The target is a bacterial 6-carboxy-5,6,7,8-tetrahydropterin synthase.

Target sequence: MFELIIDTDFAAAHNLRGYKGQCENLHGHNWKVQVVLKSEKLDNLGMVIDFREAKKLIGDVTKKFDHTYLNDMEHFKAENPTTENISRMIYRELTSAMPSGIKVEKVTTWESDRCGATYFE

Starting nanobody, numbered sequentially along the chain: QLQLVESGGGLVQPGGSLRLSCEASGFTLSNQFNYWYRQAPGKQRELVAFIFDEGSIAYADSVKGRFTISRDNAKNTVYLQMNSLRPEDTAIYYCVTQDARTMSGELYWGKGTPVTVSS

Modelled complex:
Amino acid sequence: MFELIIDTDFAAAHNLRGYKGQCENLHGHNWKVQVVLKSEKLDNLGMVIDFREAKKLIGDVTKKFDHTYLNDMEHFKAENPTTENISRMIYRELTSAMPSGIKVEKVTTWESDRCGATYFE
Amino acid sequence: QLQLVESGGGLVQPGGSLRLSCEASGFTLSNQFNYWYRQAPGKQRELVAFIFDEGSIAYADSVKGRFTISRDNAKNTVYLQMNSLRPEDTAIYYCVTQDARTMSGELYWGKGTPVTVSS
Repeated sequence: MFELIIDTDFAAAHNLRGYKGQCENLHGHNWKVQVVLKSEKLDNLGMVIDFREAKKLIGDVTKKFDHTYLNDMEHFKAENPTTENISRMIYRELTSAMPSGIKVEKVTTWESDRCGATYFE
Repeated sequence: QLQLVESGGGLVQPGGSLRLSCEASGFTLSNQFNYWYRQAPGKQRELVAFIFDEGSIAYADSVKGRFTISRDNAKNTVYLQMNSLRPEDTAIYYCVTQDARTMSGELYWGKGTPVTVSS
């Protein structure tokens, strides 16, 4: 079993509805995202997937968040764009986008260098 | 020392226009997230408009088509052009910045400029 680790980032703003405190006001983050992919198989070059292709697939998902107000996204109109919910949405989007035989193991999103949330199924 | 100076507020009749300015010192606004918030008497603060460090723009639904945010990087100034003003736009308008170069920059608030839309 092989795991591939791909890090990326996006900038976005959010606020947490109903929360009393600093996060009630809109604020932005440069979010860091770590995606862990897994596969049992290597191709004839000894790779699970070309990292350029993996980065493109991941980037196609994260660019939907990039430089946006997350609360206006349809998904986040009904639930707060918490770090947990962002990780889950990215996980599910990537799961639908990955080629056959490659699984998304987990997605971790950090709102700061000390605080992150992981979603896995 | 870090300063945000809002100006351009005042009294205006419904249907009128105002242009708010926010001049920054100690910040380079092109490396910041830049926001306009407003707070009406007895209400919570609400987002009006924002412009990201790279120039992408978003608006609250209540002001779309009437308000325009812009930034002049050479003057280190953010503007809010407010057209077709309504009484419900009456509020204190705040310029807010946040460092876009860090993962979680702190918000820095201006003092606010009052806007009154009344007959």

All structures and binding outcomes described here are computed predictions, and none comes from an experiment.

## Variant 1: Q98T

Binder Q98, in CDR3, rests against target G28 and hydrogen bonds to its backbone. With threonine in its place, predicted binding is reduced, and the starting design remains the incumbent, the best design so far. The variant cannot be placed reliably on the target, so its contacts are unknown. Threonine can also form hydrogen bonds, but it is probably too short to reach this partner.

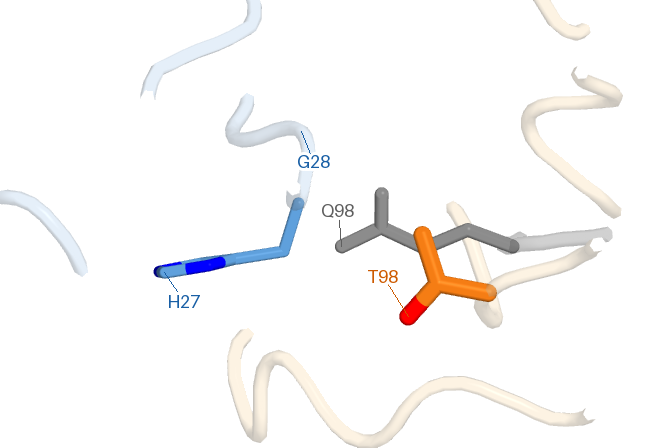
Q98T beside target H27 and G28, with the old side chain in gray, the new one in orange and target residues in blue. Only one of the repeated predictions is pictured each time, with dashes for its possible hydrogen bonds; some don't hold up in repeat predictions, and the text doesn't count them.

## Variant 2: F52L

In CDR2, binder F52 lies against target A12, H67 and T68. Exchanging it for leucine is predicted to be deleterious, so phenylalanine stays. No dependable model of the complex emerges. Leucine is hydrophobic too, but it may cover this patch less well than the broad ring does in the starting design.

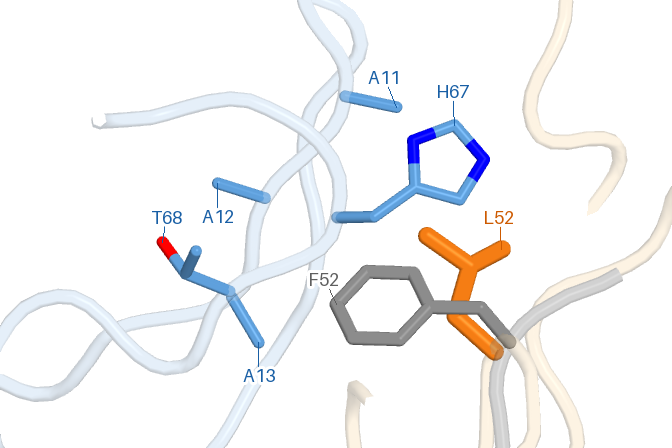
F52L with target A11, A12, A13, H67 and T68.

## Variant 3: S56L

Binder S56, also in CDR2, only grazes target H67. The leucine variant scores above the starting design and becomes the incumbent.

L56 packs against target A11, A12 and H67, and the nanobody shifts on the site. Binder F33 gains contact with target H29, binder D53 now packs against H67, and binder F52 trades A12 for A11. Target L26, meanwhile, loses its contact with binder Y35 and its backbone hydrogen bond with binder Y37. Leucine likely buries surface that serine leaves open, although the wider rearrangement may also contribute.

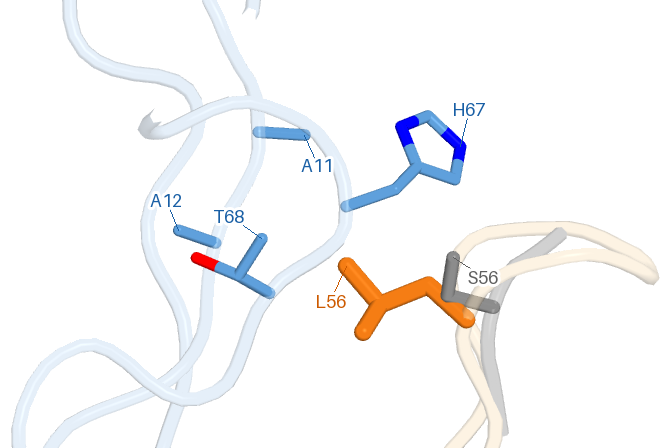
S56L near target A11, A12, H67 and T68, with the old binder laid onto the new pose.

## Variant 4: F33Q

The ring of binder F33, in CDR1, touches target A11, G28 and H29. Glutamine here is inferior by the score and is not kept. The position of this variant on the target is uncertain. Alanine and glycine leave room for a flat ring to lie close to the target backbone, and a flexible polar side chain is plausibly a poor replacement.

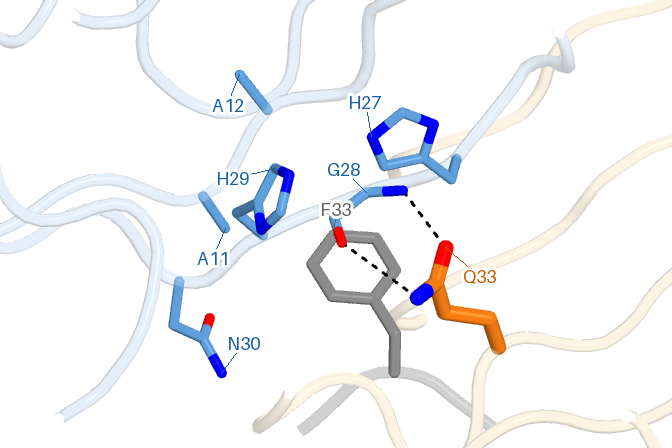
F33Q among target A11, A12, H27, G28, H29 and N30.

## Variant 5: Y35S

In the incumbent, Y35 of CDR1 leans on target H27 and hydrogen bonds to the backbone of G28. Shortening it to serine reduces predicted binding, and tyrosine is retained.

S35 makes no lasting contact with the target. Elsewhere, binder F33 and L56 lose target A11, and binder D53 no longer packs against H67. New contacts from binder L56 to T68 and from binder M103 to S112 evidently do not compensate. Serine keeps a hydroxyl, but presumably cannot deliver it to G28 without the length of the ring.

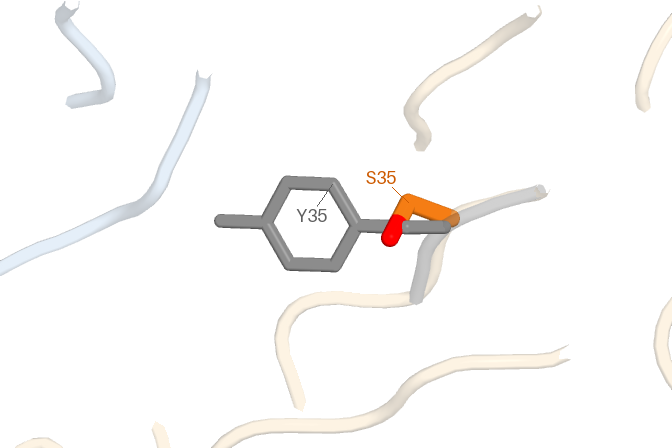
Y35S with the old binder laid onto the new pose and no target residue close enough to be drawn.

## Variant 6: L56R

Arginine replaces binder L56, which contacts target A11, A12 and H67. The variant scores below the incumbent and is set aside. Its binding mode is unresolved, but a long, charged side chain seems ill suited to alanines, which offer nothing to offset the cost of stripping water from the charge.

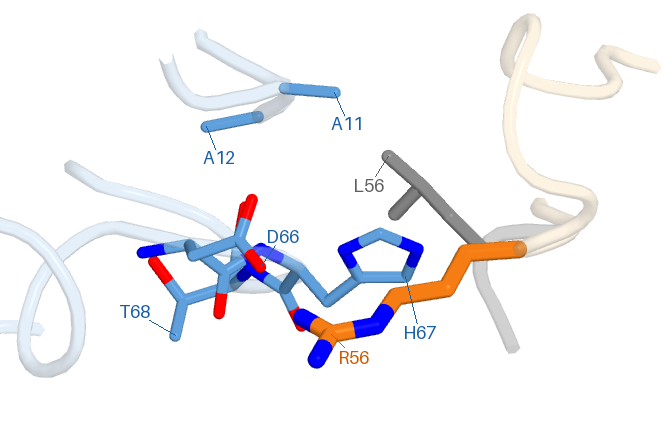
L56R laid onto the earlier design's pose, near target A11, A12, D66, H67 and T68.

## Variant 7: F33H

This substitution puts histidine where binder F33 meets target A11, G28 and H29. Predicted binding is greatly reduced, so F33 stays. The modelled complex is too uncertain for contacts to be read from it. Taken with glutamine, the result suggests that polarity is unwelcome here even in a flat ring, though it leaves unexplained why histidine costs more.

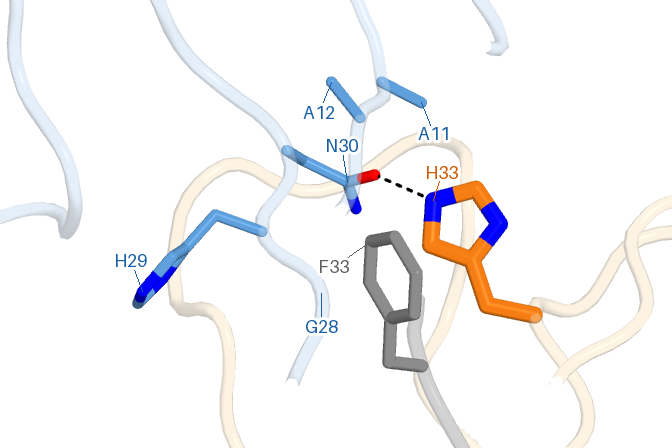
F33H with target A11, A12, G28, H29 and N30.

## Variant 8: L56Y

Binder L56, against target A11, A12 and H67, is now changed to tyrosine. The substitution is predicted to be deleterious and is dropped. There is no trustworthy placement to inspect, but the rigid, bulky ring may fit poorly. Of the residues compared at this position, the medium-sized aliphatic one is favored over serine, arginine and tyrosine.

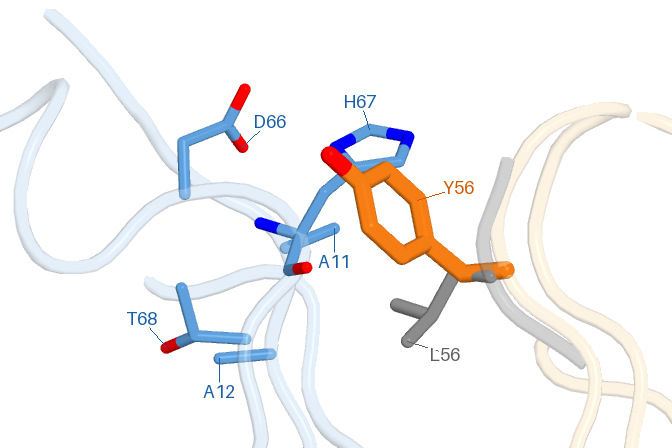
L56Y laid onto the earlier design's pose, beside target A11, A12, D66, H67 and T68.

## Variant 9: Y35L

Leucine takes the place of binder Y35, the partner of target H27 and the G28 backbone. By the score, this variant is inferior, and the incumbent stands. How it would sit on the target is unclear. Since neither a small hydroxyl residue nor a purely hydrophobic one matches tyrosine, the position probably needs reach, packing surface and a hydrogen bonding group together.

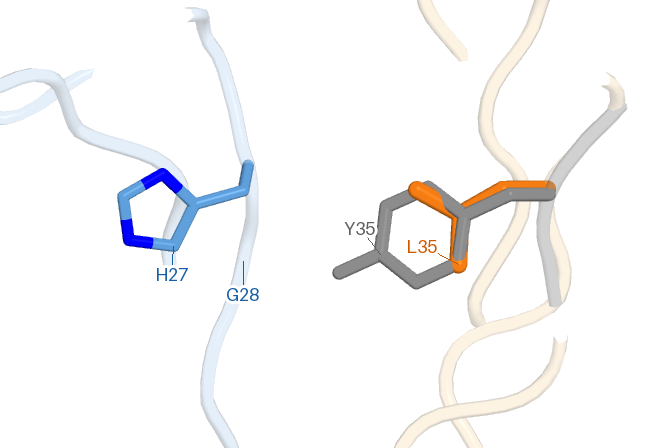
Y35L laid onto the earlier design's pose, next to target H27 and G28.

## Variant 10: A58I

Binder A58, in CDR2, makes only glancing contact with target L26. With isoleucine, predicted binding is greatly improved, and the new incumbent carries both S56L and A58I.

I58 packs against target L26 and Y69, and the nanobody shifts again. Binder L56 leaves target A11 and A12 and picks up T68 and Y69, while the backbone of binder A100 gains a hydrogen bond to target N30. The likely explanation is that the larger side chain fills a hydrophobic gap that alanine cannot span, helping CDR2 settle around Y69.

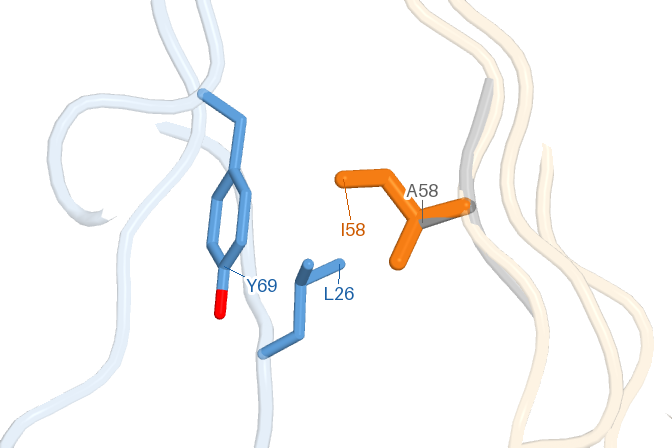
A58I with target L26 and Y69, the old binder laid onto the new pose.

## Variant 11: Q98R

Binder Q98 still hydrogen bonds to the backbone of target G28, and here it becomes arginine. The variant scores far below the incumbent, so glutamine remains.

R98 merely brushes target G28 and H29, and the hydrogen bond is gone, as is the one from binder A100 to N30. Binder F33 loses A12, and binder L56 swaps Y69 for A12. With threonine apparently too short and arginine too long and charged, glutamine seems well matched to the distance to this backbone.

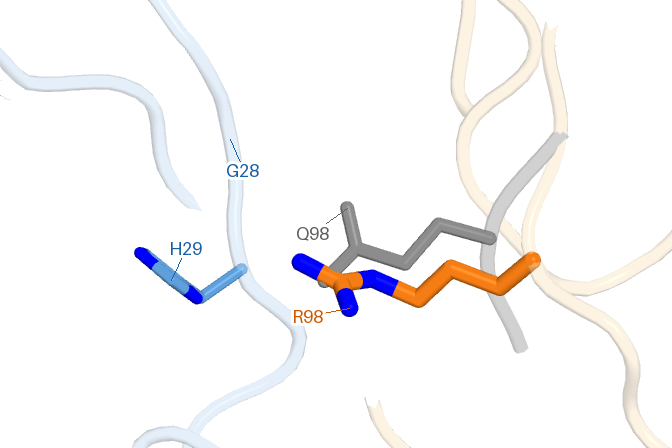
Q98R near target G28 and H29, with the old binder laid onto the new pose.

## Variant 12: M103V

In CDR3, binder M103 stretches across target N30, K32, W110, S112 and D113. Valine reduces predicted binding and is not carried forward. V103 keeps K32, S112 and D113 but no longer reaches N30 or W110. Methionine's long, flexible chain probably follows this largely strand-built surface better than a short branched one, and its sulfur is generally a good neighbor for aromatic rings.

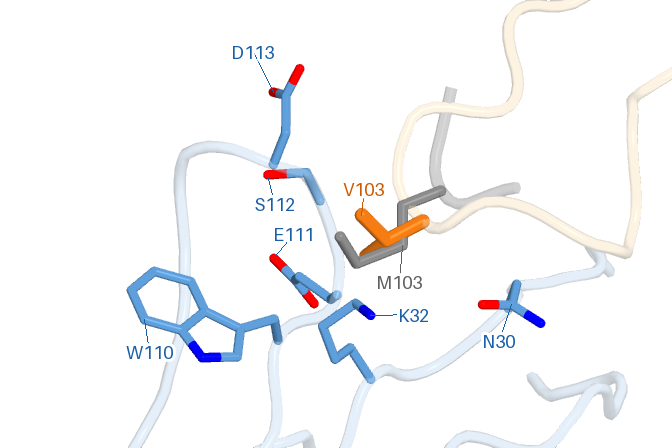
M103V among target N30, K32, W110, E111, S112 and D113.

## Variant 13: G105N

Binder G105, in CDR3, has no consistent contact with the target. Asparagine at this position is predicted to be beneficial, and it joins S56L and A58I in the incumbent. N105 hydrogen bonds to target H29 and to the backbone of E111. The gain most likely comes from an amide reaching polar groups that glycine, with no side chain, leaves unused.

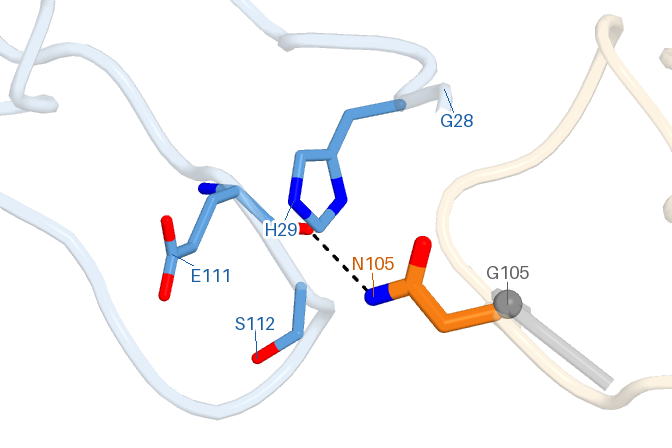
G105N with target G28, H29, E111 and S112.

## Variant 14: D53S

Binder D53, in CDR2, forms a hydrogen bond with target H67. When it becomes serine, predicted binding is essentially unchanged, and the incumbent keeps aspartate. S53 only skims H67. The lost bond appears to be worth little, perhaps because water can satisfy the same groups about as well.

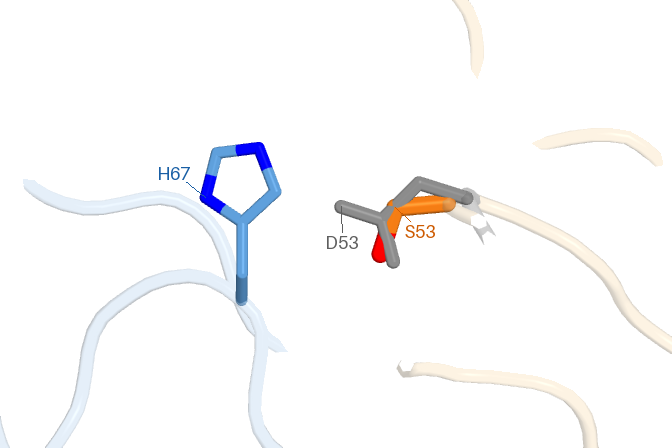
D53S beside target H67.

## Variant 15: F33W

Binder F33 now covers target A11, A12, G28 and H29, and tryptophan enlarges its ring. This variant is far inferior by the score, so phenylalanine is kept.

W33 holds A11, A12 and G28 but loses H29, while the backbone of binder T102 gains a hydrogen bond to target N30. These modest changes do not explain so large a drop. Alongside glutamine and histidine, tryptophan suggests a site that is selective for both the size and the nonpolar character of a phenyl ring.

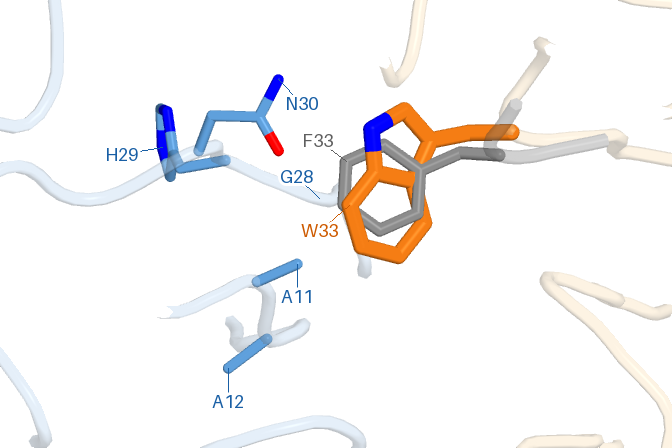
F33W among target A11, A12, G28, H29 and N30.

## Variant 16: I58L

Binder I58, which sits against target L26 and Y69, is replaced by its isomer leucine. The substitution is predicted to be neutral, and I58 stays. L58 touches the same residues, so hydrophobic bulk seems to matter more here than where the side chain branches.

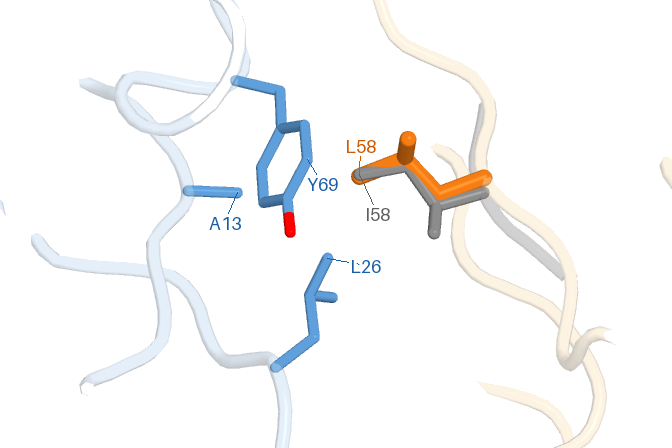
I58L with target A13, L26 and Y69.

## Variant 17: D53H

Histidine replaces binder D53, the hydrogen bond partner of target H67. The variant scores about level with the incumbent and does not displace it. H53 packs against H67 and hydrogen bonds to its backbone, while binder L56 loses contact with that residue. These changes may cancel, but the similar outcome with serine suggests more simply that position 53 is tolerant.

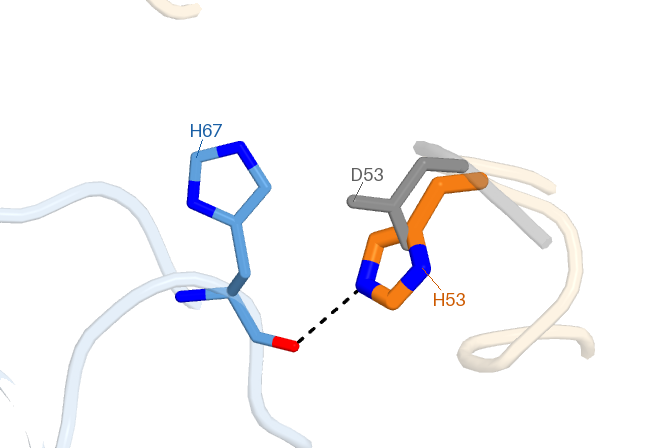
D53H next to target H67.

## Variant 18: F52L

Leucine is tried again at binder F52, whose ring now contacts target A11 and H67. Predicted binding is about unchanged, and the incumbent retains F52. L52 keeps H67 and gives up A11. The same substitution is predicted to be deleterious in the starting design, so its cost depends on context. Plausibly the shifted pose and the contacts of binder L56, I58 and N105 leave the interface less reliant on this ring.

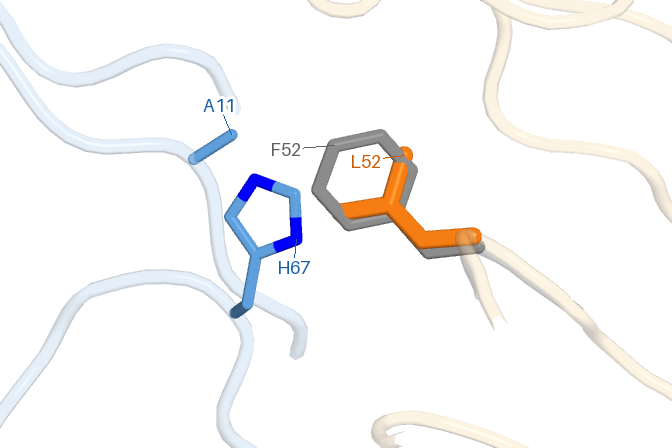
F52L with target A11 and H67.

## What the target wants from a binder

The best design overall carries S56L, A58I and G105N. It scores far above the starting nanobody, and its interface is predicted with confidence.

Final sequence: QLQLVESGGGLVQPGGSLRLSCEASGFTLSNQFNYWYRQAPGKQRELVAFIFDEGLIIYADSVKGRFTISRDNAKNTVYLQMNSLRPEDTAIYYCVTQDARTMSNELYWGKGTPVTVSS

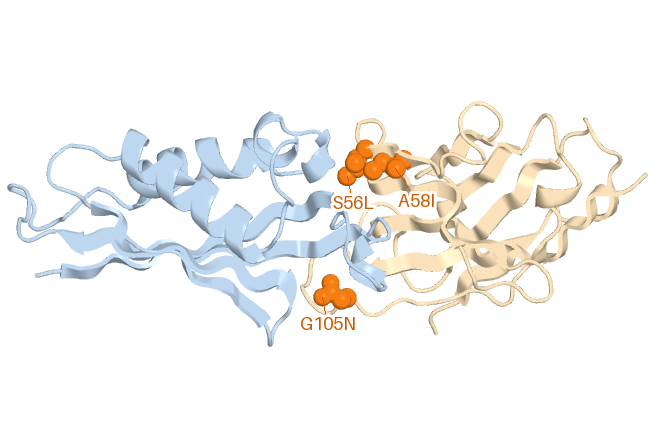
The whole final complex, with the target in pale blue, the binder in pale orange and the side chains that differ from the start as orange spheres.

The predictions favor a closely fitted group of binder residues around target G28. Position 33 calls for phenylalanine, lying over A11, A12, G28 and H29. Tyrosine at 35 and glutamine at 98 both hydrogen bond to the G28 backbone, with the tyrosine also resting on H27.

In CDR2, they favor medium-sized aliphatic side chains: leucine at 56 against target H67, T68 and Y69, and isoleucine or leucine at 58 against L26 and Y69. Binder L47 and F50 also contact L26, but no variant tests them. In CDR3, the preference is for methionine at 103, long enough to reach target W110, and asparagine at 105, bonding to H29 and the E111 backbone. In the final design, position 53 accepts serine or histidine and position 52 accepts leucine.

The predictions argue against polar or larger residues at 33, shorter ones at 35 and 103, threonine or arginine at 98, and arginine or tyrosine at 56. In this series, predicted binding improves where a small residue that hardly reaches the target gives way to a moderately larger one whose chemistry suits the surface opposite.